# Substitutions in a minibinder against an Omegavirus HNH endonuclease

Target, the HNH endonuclease from Omegavirus: MEPDAELWRDIPDYEGLYQASNQGRIRSIDRVIKQASPHGGIIERRMPGRVLAPWAHSADGRPWVSLSCGGKVKRLGVHVLVARAFWGVAPSDKPMALHRNGDPFDNRPENLYWGDNADNMNDAVRHGTHVATRRTECPYGHALADPNIKWTSDRRGRECKACCNANGWARAQRKKGLSPAESDKRAYADRRYAEIMNHQ

Starting minibinder: PDFWGELSPEQRAEVLREFDREARNIAAQHPQHAETLAEARRALAAGDFEGFEERMLQIIDESGLAESAYLIVKDEISRALQ

This is the structural model for those sequences.
């Protein structure tokens, strides 16, 4: 049985080096680095990929990681990297990665969006009543459009109806003593999505 | 989060052993960085990762080989915390 799979996507400008996940984590990919030889000169070392341990940034309290590319190291916010990986690079007029629920440690892509300073201030006022997300697809690639839209009960967000149906199906299977694989749940969601979008 | 405090004494010792091995090789090739590497080591041992990173980044701009020590330490910490 496969465990529930975490979804990983390449981070723009770091393709093949680092990825961000739908759970707000950052990982490195298997790579080769140069290191000093004890006998002089340069040797190569294979470095396995790993989930990175983020640092709390002293200025803003948000989790940050340091990414290395081409011998240069940059400190980057986890929320920015996740937003770039899942929603693409920020538009020039909306450069800030913002948290819908105001929690700087909740870096799941559905909690992140691109905004400006006015959005940042207004979002703090509206924490009880969020408007619909601007993303066009759920993490599994299903369109967030009618008839596949289900509003959350607090009406602050949009959910993929097919995925909600698949979660319900999986719960029913477990109540019967079954252990559906994540791939089975995904297949159910994809089939259900096709049915929903083809409804007459 | 205090990831250094979450490591066991054995895990911290292993991180420091990996750093020391790399730092020795780097200092042999770039003796001008030996003092900064020693400062980075003291910061790491004290759990001051910001100080460790600052010292390592200072060297990395001048020597690409110090990047290996930096990445290996980050990798060992990440592995230990997985």
């Amino acid at each position: 049985m496969e465990p529930d799979a975490e979804l990983w996507r390449d981070i723009p400008d770091y393709e093949g080096l680092y990825q961000a996940s739908n759970q707000g984590r950052i990982r490195s990919i298997d790579r080769v680095i140069k290191q000093a030889s004890p006998h002089g000169g340069i040797i190569e070392r294979r470095m396995p990929g790993r989930v990175l341990a983020p640092w709390a940034h002293s200025a803003d309290g948000r989790p940050w990681v340091s990414l290395s590319c081409g011998g240069k190291v940059k400190r980057l916010g986890v929320h920015v990297l996740v937003a770039r990986a899942f929603w693409g690079v920020a538009p020039s007029d909306k450069p800030m990665a913002l948290h819908r629920n105001g929690d700087p440690f909740d870096n799941r892509p559905e909690n992140l969006y691109w905004g400006d300073n006015a959005d940042n201030m207004n979002d703090a006022v509206r924490h009880g009543t969020h408007v619909a997300t601007r993303r066009t697809e759920c993490p599994y690639g299903h369109a967030l459009a009618d008839p596949n839209i289900k509003w959350t009960s607090d009406r602050r967000g949009r959910e993929c109806k097919a995925c909600c149906n698949a979660n319900g199906w999986a719960r029913a299977q477990r109540k019967k003593g079954l252990s559906p694989a994540e791939s089975d749940k995904r297949a159910y969601a994809d089939r259900r999505y096709a049915e929903i979008m083809n409804h007459q | 989060p205090d990831f250094w405090g979450e490591l066991s004494p054995e895990q911290r010792a292993e991180v420091l052993r990996e750093f020391d091995r790399e730092a020795r090789n780097i200092a042999a090739q770039h003796p001008q960085h030996a003092e900064t590497l020693a400062e980075a080591r003291r910061a790491l041992a004290a759990g001051d990762f910001e100080g460790f990173e600052e010292r390592m980044l200072q060297i990395i701009d001048e020597s690409g080989l110090a990047e290996s020590a930096y990445l290996i330490v980050k990798d060992e910490i990440s592995r230990a915390l997985q």

Nothing was measured experimentally; all structures and binding effects were computational predictions.

## The binder's N-terminal loop and helices 3 and 4

Note on F3P, S68E and K74Q: predicted binding went up sharply over the starting design. In the binder's N-terminal loop, F3 had rested on target W55, whereas P3 met both A53 and W55. On helix 4, binder S68 had lain against target Q35, and the longer E68 reached I33 and K34 instead. Binder K74 had only grazed the target, but Q74 hydrogen-bonded to the backbone of target S66.

Elsewhere, binder W4 and F49 gained contacts with target W55 and W64, respectively, and binder E50 formed a salt bridge with target R75. Proline may have stiffened the loop in a useful shape, but the credit could not be divided. All three substitutions were carried forward.

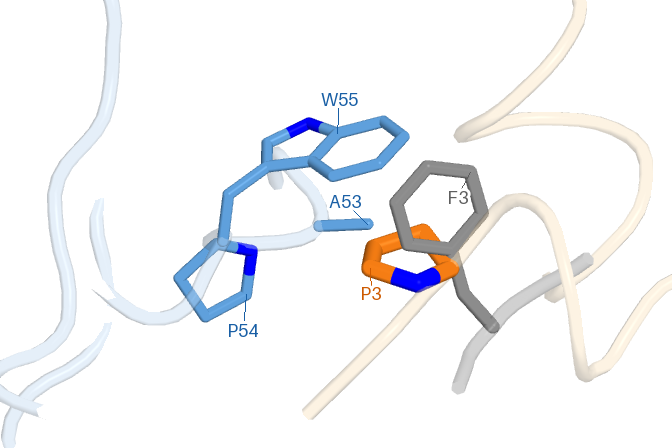
F3P beside target A53, P54 and W55, with the old side chain gray, the new one orange and target residues blue. The close-ups each come from a single predicted structure, whose polar contacts are dashed; a bond that most other predictions lack is treated as absent in the text.

Entry for the P3F, E50D and E67L variant. Predicted verdict: a greatly impaired binder, with no reliable placement on the target. In the best design so far, binder P3 had touched target A53 and W55, binder E50 had bonded to target S58 and R75, and binder E67 had hydrogen-bonded to target S68. Shortening one acid and removing another could have broken those polar links, though restoring phenylalanine may also have mattered. The variant was dropped.

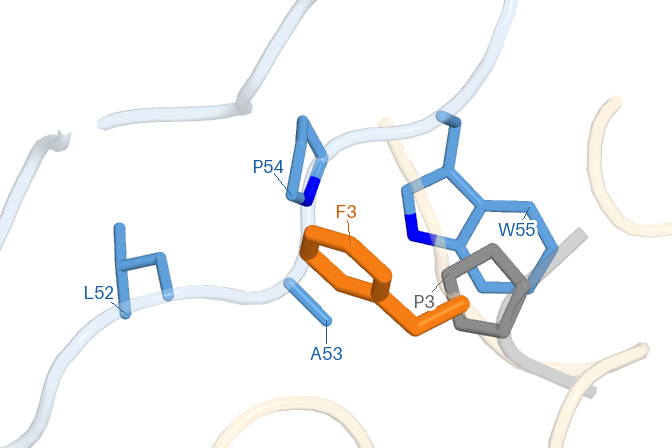
P3F laid onto the earlier design's pose, near target L52, A53, P54 and W55.

In the E50D, E67L and I72E variant, the modelled bond with the target was far weaker than in the best design so far. No dependable arrangement emerged, and nothing was kept. Binder I72 on helix 4 had sat against target I33, Q35 and R45. Glutamate could in principle pair with that arginine, but would replace a branched hydrophobic surface with a charge. The recurrence of E50D and E67L cast suspicion on them too.

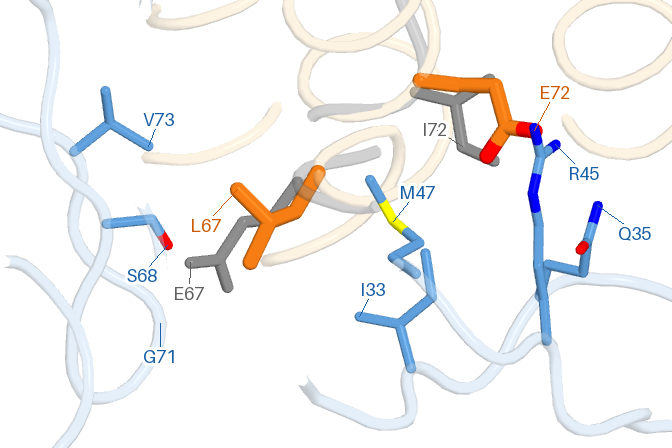
E67L and I72E overlaid on the earlier pose, with target I33, Q35, R45, S68 and G71.

## The target's turn around S68 and G71

In the E67L variant, predicted recognition of the target was much poorer than in the best design so far. Binder E67 had hydrogen-bonded to target S68 and lain against G71, while leucine only brushed these residues and V73. The binder shifted, separating its F49 from target W64, its I72 from target I33 and its E76 from target R45. A leucine side chain cannot accept hydrogen bonds, which suggested that a polar anchor at this turn helped position the wider interface. E67 was retained.

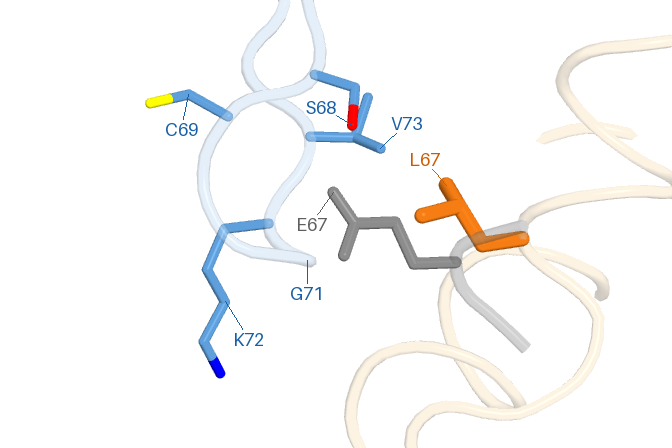
E67L beside target S68, C69, G71, K72 and V73.

Note on E67L, Q74S and S78Y: computed binding went down. The binder adopted a different orientation, with its L67 against target R31 and I33. Binder S74 made no lasting contact where Q74 had bonded to the backbone of target S66. Binder S78 had engaged target R50 and the A53 backbone, but Y78 lay on target K34, Q35 and I42 and hydrogen-bonded to the A36 backbone. These new contacts apparently did not repay the loss of the old arrangement, and the variant was set aside.

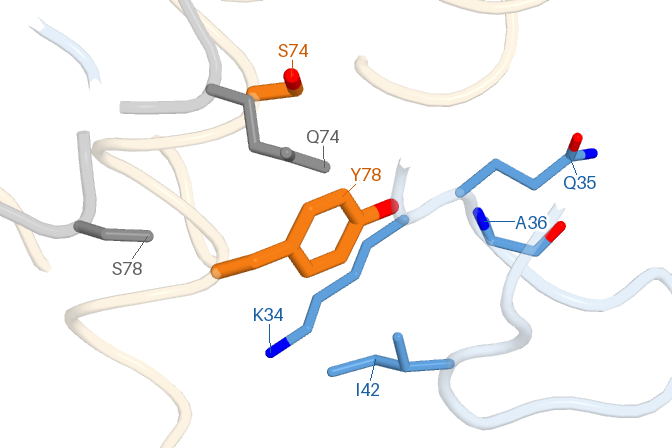
S78Y and Q74S, with the old binder laid onto the new pose, near target K34, Q35, A36 and I42.

For the L57K, E67D and Y70S variant, the predicted verdict was a severely impaired binder. Its position on the target was uncertain, and it was discarded. Binder L57 and Y70 had both covered target V73, with Y70 also hydrogen-bonding to target S66. Lysine and serine would offer that valine much less hydrophobic cover, while aspartate at binder position 67 kept the charge but shortened its reach. Any of these could have contributed.

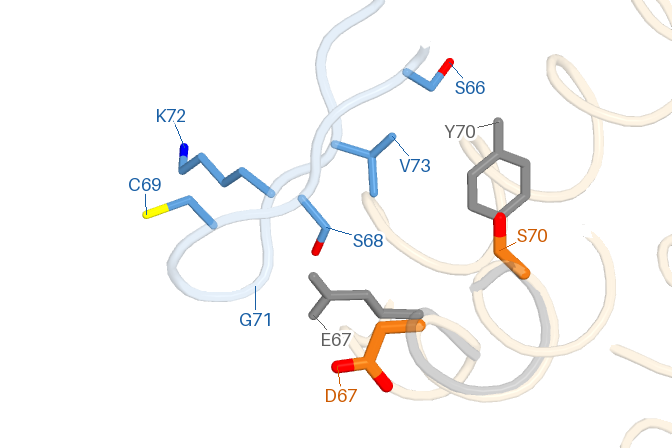
E67D and Y70S superimposed on the earlier pose, beside target S66, S68, G71 and V73.

With N25L, F49Y and E67Q, the bond with the target was predicted to be much weaker than in the best design so far. There was no trustworthy complex to inspect. Previously, binder N25 had hydrogen-bonded to the backbone of target A36, and binder F49 had touched target W55 and W64. Leucine could not make that hydrogen bond, and tyrosine added a hydroxyl beside the tryptophans. Glutamine preserved the length of binder E67 without its charge, so the carboxylate itself may have mattered, although this was not isolated. The set was not adopted.

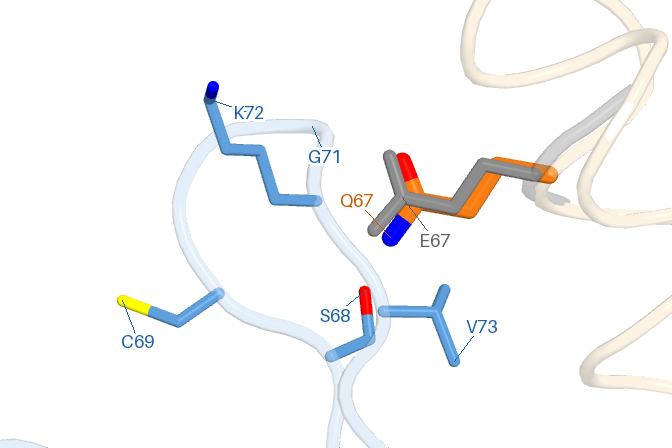
E67Q placed on the earlier pose, with target S68, C69, G71, K72 and V73.

## Helix 4 and the target surface around R50

In the L71A, Q74D and S78M variant, modelled recognition fell far below that of the best design so far. No convincing binding mode was found, and the variant was dropped. Binder L71 had leaned on target S68, while binder Q74 and S78 had hydrogen-bonded to the target backbone at S66 and A53, respectively. Alanine removed bulk, and neither aspartate nor methionine normally donates a side-chain hydrogen bond, so helix 4 may have lost both packing and polar support.

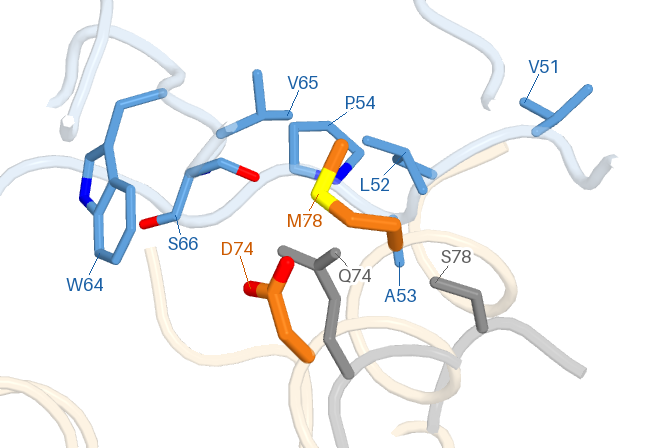
S78M and Q74D laid onto the earlier pose, near target L52, A53, W64 and S66.

Note on S78N: predicted binding went up. Like serine, binder N78 hydrogen-bonded to the backbone of target A53, but it rested against L52 instead of R50. The longer amide probably fitted this target loop better while preserving the polar link. Binder Q74 lost its hydrogen bond to the target S66 backbone, suggesting that this bond was dispensable. S78N was carried forward.

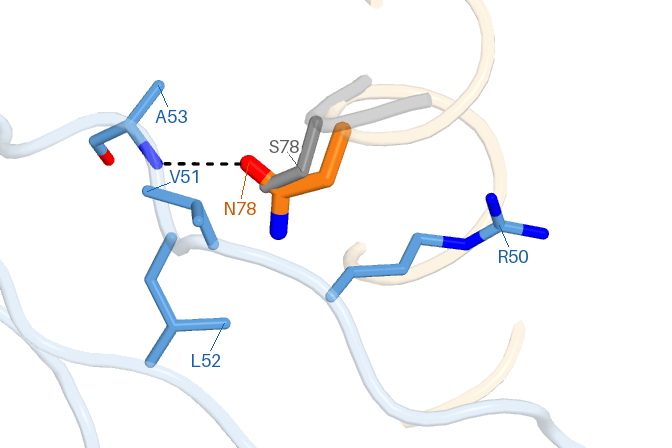
S78N beside target R50, V51, L52 and A53.

Entry for the R79D variant. Computed verdict: a strongly impaired binder. Binder R79 had lain against target R50 despite their shared positive charge, so an acid might have seemed a natural partner. Yet the aspartate variant could not be placed reliably, and the contacts did not explain why. Perhaps arginine's long side chain supplied useful packing, or another acid disturbed nearby binder D75, which had paired with target R50 from the start. R79 stayed.

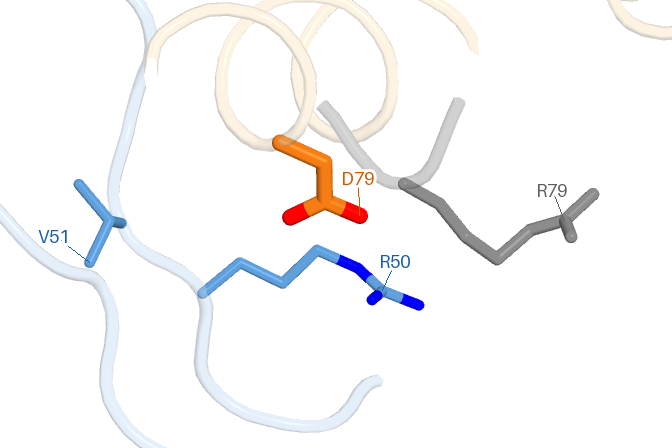
R79D overlaid on the earlier pose, next to target R50 and V51.

In the E53Y, Q74L and R79D variant, the predicted bond was far weaker than in the best design so far. The binding geometry remained unresolved, and nothing was retained. On helix 3, binder E53 had touched target W64, hydrogen-bonded to S66 and formed a salt bridge with R75, which tyrosine could not reproduce. Binder Q74 had only skimmed target S66. Because R79D had been damaging alone, the result said little about its companions.

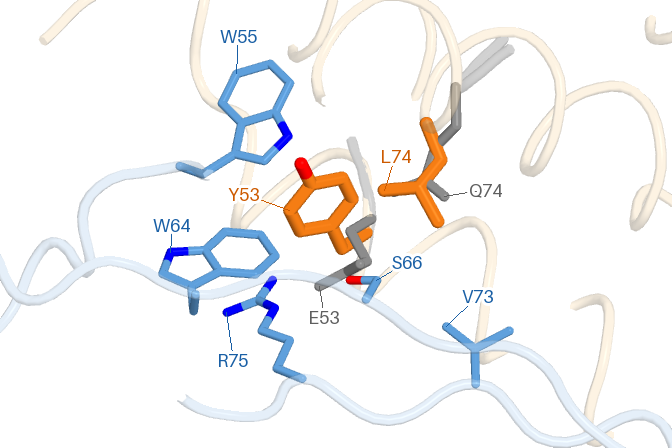
E53Y and Q74L superimposed on the earlier pose, with target W55, W64, S66, V73 and R75.

With L71W, computed recognition of the target was much poorer than in the best design so far. Binder L71 had fitted against target M47 and S68, whereas the tryptophan variant had no well-defined position. Both side chains are hydrophobic, so size and shape were the likelier problem: the rigid indole may have kept helix 4 from seating. Leucine was kept.

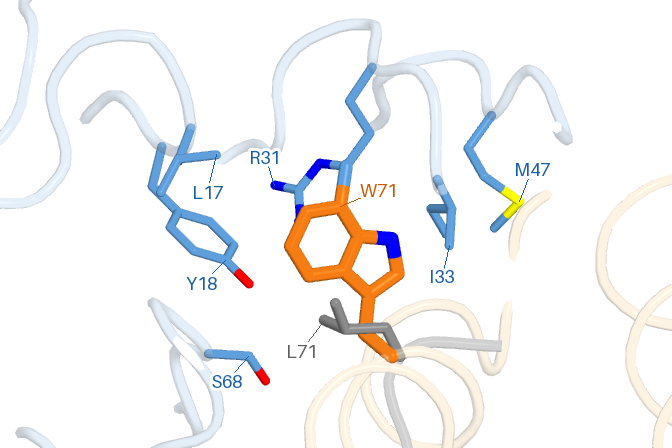
L71W among target L17, Y18, R31, I33, M47 and S68.

## Helix 1 and the binder residues near target W55

Note on D20S, N25D and F49Y: modelled binding went up. Binder position 20 made no persistent contact before or after. Binder N25 had by then only grazed target A36, S37 and P38, and D25 settled against A36. Binder Y49 kept the aromatic contact with target W55 but not the one with W64.

Farther away, binder P1 gained a backbone-to-backbone hydrogen bond with target A56. Binder E67 gained packing against target S68 and a hydrogen bond to the C69 backbone, while binder E50 stopped packing against target R75. The benefit may have come from these scattered adjustments, and no single substitution could be credited. All three were carried forward.

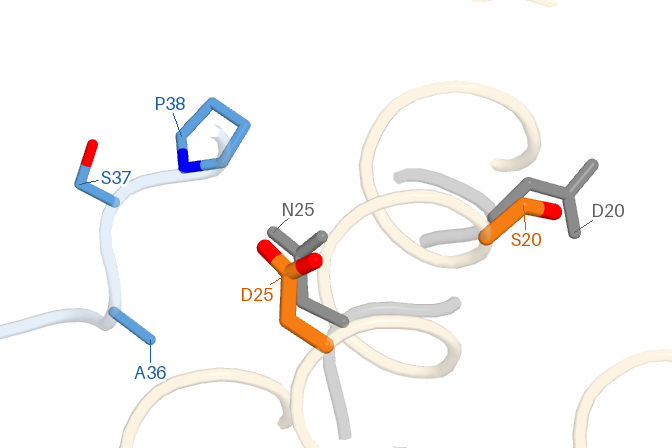
N25D and D20S, shown with target A36, S37 and P38.

For the Q29L variant, the predicted verdict was an improved binder. Binder Q29 had no stable contact in the best design so far, whereas L29 lay across target A36, S37 and P38. Leucine plausibly suited the nonpolar alanine and proline surfaces. Binder D25 also reached target P38, binder E22 formed a salt bridge with target R45, and binder E68 met target Q35.

In exchange, binder E53 and E67 lost their respective hydrogen bonds to target S66 and S68, and binder I72 left target I33. Q29L was carried forward.

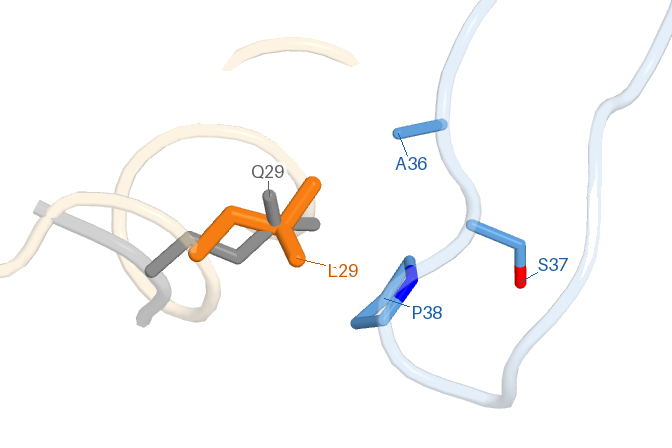
Q29L beside target A36, S37 and P38.

In the D2N variant, the computed bond with the target was about as strong as in the best design so far. Aspartate and asparagine at this binder loop position both made only glancing contact with target W55. Removing the charge probably mattered little because the side chain was so lightly engaged. D2 remained in place.

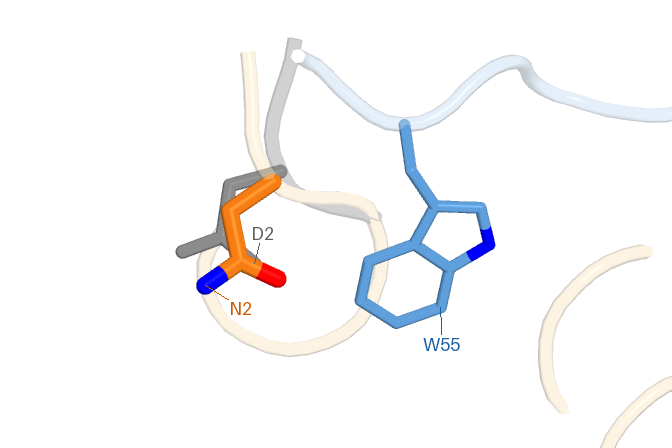
D2N near target W55, with the old binder laid onto the new pose.

## The helices facing target R45, R50 and R75

In the E53I, E76P and N78L variant, predicted recognition was far poorer than in the best design so far. The salt bridges from binder E53 to target R75 and from binder E76 to target R45 were removed, as was the hydrogen bond from binder N78 to the target A53 backbone. Proline may also have distorted helix 4. The binder sat differently, with its I53 on target P38, its P76 just reaching target G71, and its L78 against target K34, Q35, A36 and I42. This packing apparently could not replace the polar contacts, and the variant was dropped.

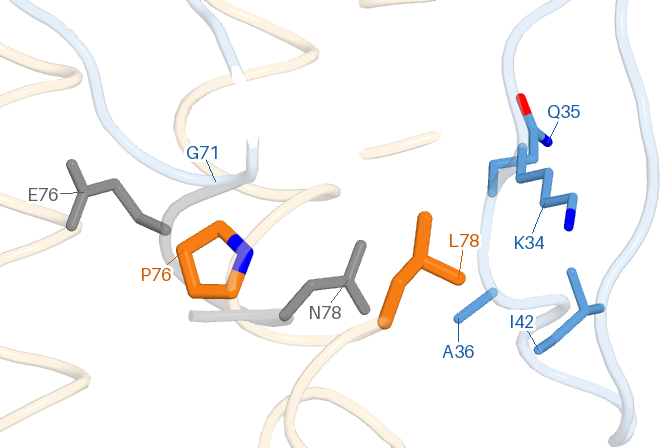
N78L and E76P, with the old binder overlaid on the new pose, near target K34, Q35, A36, I42 and G71.

Note on E53W, E68L and R79Q: predicted binding went down steeply. No credible placement emerged, so only the old contacts offered clues. Tryptophan could not maintain the salt bridge from binder E53 to target R75. Binder E68 had lain along target I33 and Q35, and binder R79 against target R50. Relieving the like-charge pairing again accompanied a loss, though here the cause could not be singled out. None was kept.

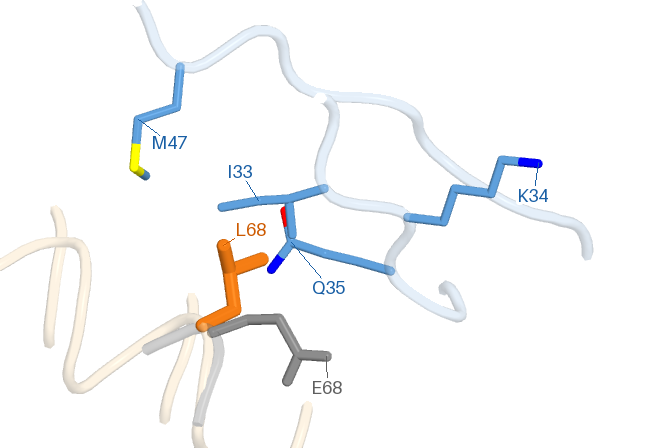
E68L placed on the earlier pose, beside target I33, K34, Q35 and M47.

Entry for the L29Q, I72K and L81F variant. Modelled verdict: a greatly impaired binder, whose position on the target was unclear. L29Q undid the favorable substitution beside target A36, S37 and P38. I72K put a positive charge where the binder had touched target R45, possibly causing repulsion. Binder L81 had scarcely reached target A53, so the effect of phenylalanine was hard to judge. The variant was discarded.

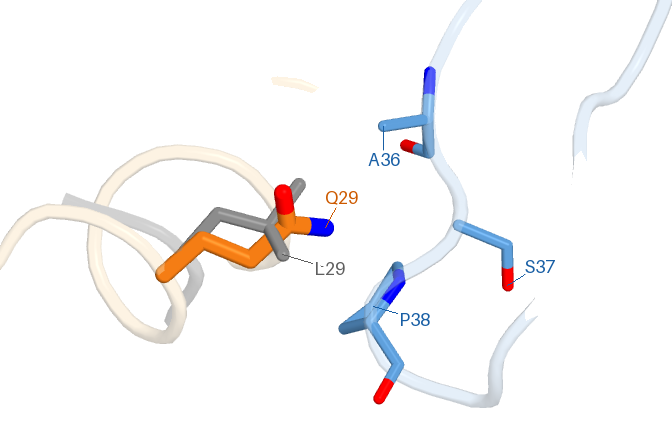
L29Q laid onto the earlier pose, near target A36, S37 and P38.

## The interface as a whole

The best design overall was the Q29L variant, which carried F3P, D20S, N25D, Q29L, F49Y, S68E, K74Q and S78N. It was predicted to bind far better than the starting design, with a confidently modelled interface.

Final sequence: PDPWGELSPEQRAEVLREFSREARDIAALHPQHAETLAEARRALAAGDYEGFEERMLQIIDESGLAEEAYLIVQDEINRALQ

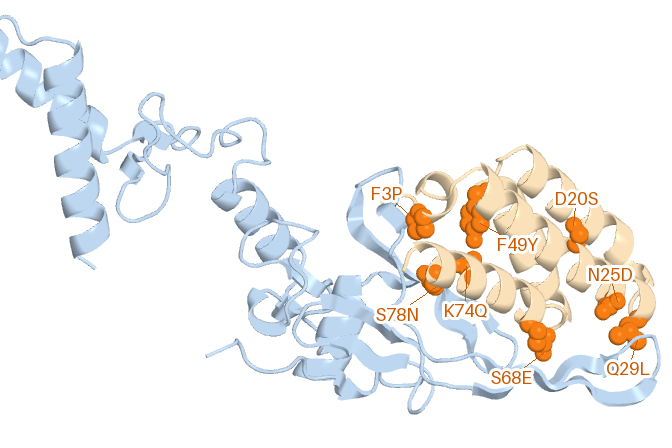
The whole final complex, with the target pale blue, the binder pale orange and side chains that differ from the start as orange spheres.

The predictions favored a helix 4 with polar anchors to the target backbone. Glutamate suited binder position 67, where it ended up hydrogen-bonded to target C69 and G71, and asparagine suited position 78, where it bonded to target A53. Between them, binder Y70 engaged target S66 and V73, and a medium-sized hydrophobic residue, binder L71, fitted against target I33, M47 and S68.

Around that helix, the favored design offered nonpolar cover: binder L29 on target A36 to P38, binder L57 and I60 on target V73, and binder P3, W4, Y49 and I77 around target W55. Its acids met the target's arginines, with binder E18, E22 and E76 at target R45, binder E53 at target R75, and binder D75 at target R50. Of these surrounding positions, only 29 was varied alone.

The predictions argued most directly against leucine at binder position 67, tryptophan at 71 and aspartate at 79, where arginine was preferred despite the like charge nearby. Less certainly, because the substitutions came in groups, they discouraged removing the acids at 53 and 76, charging position 72 or stripping the hydrophobic cover from target V73.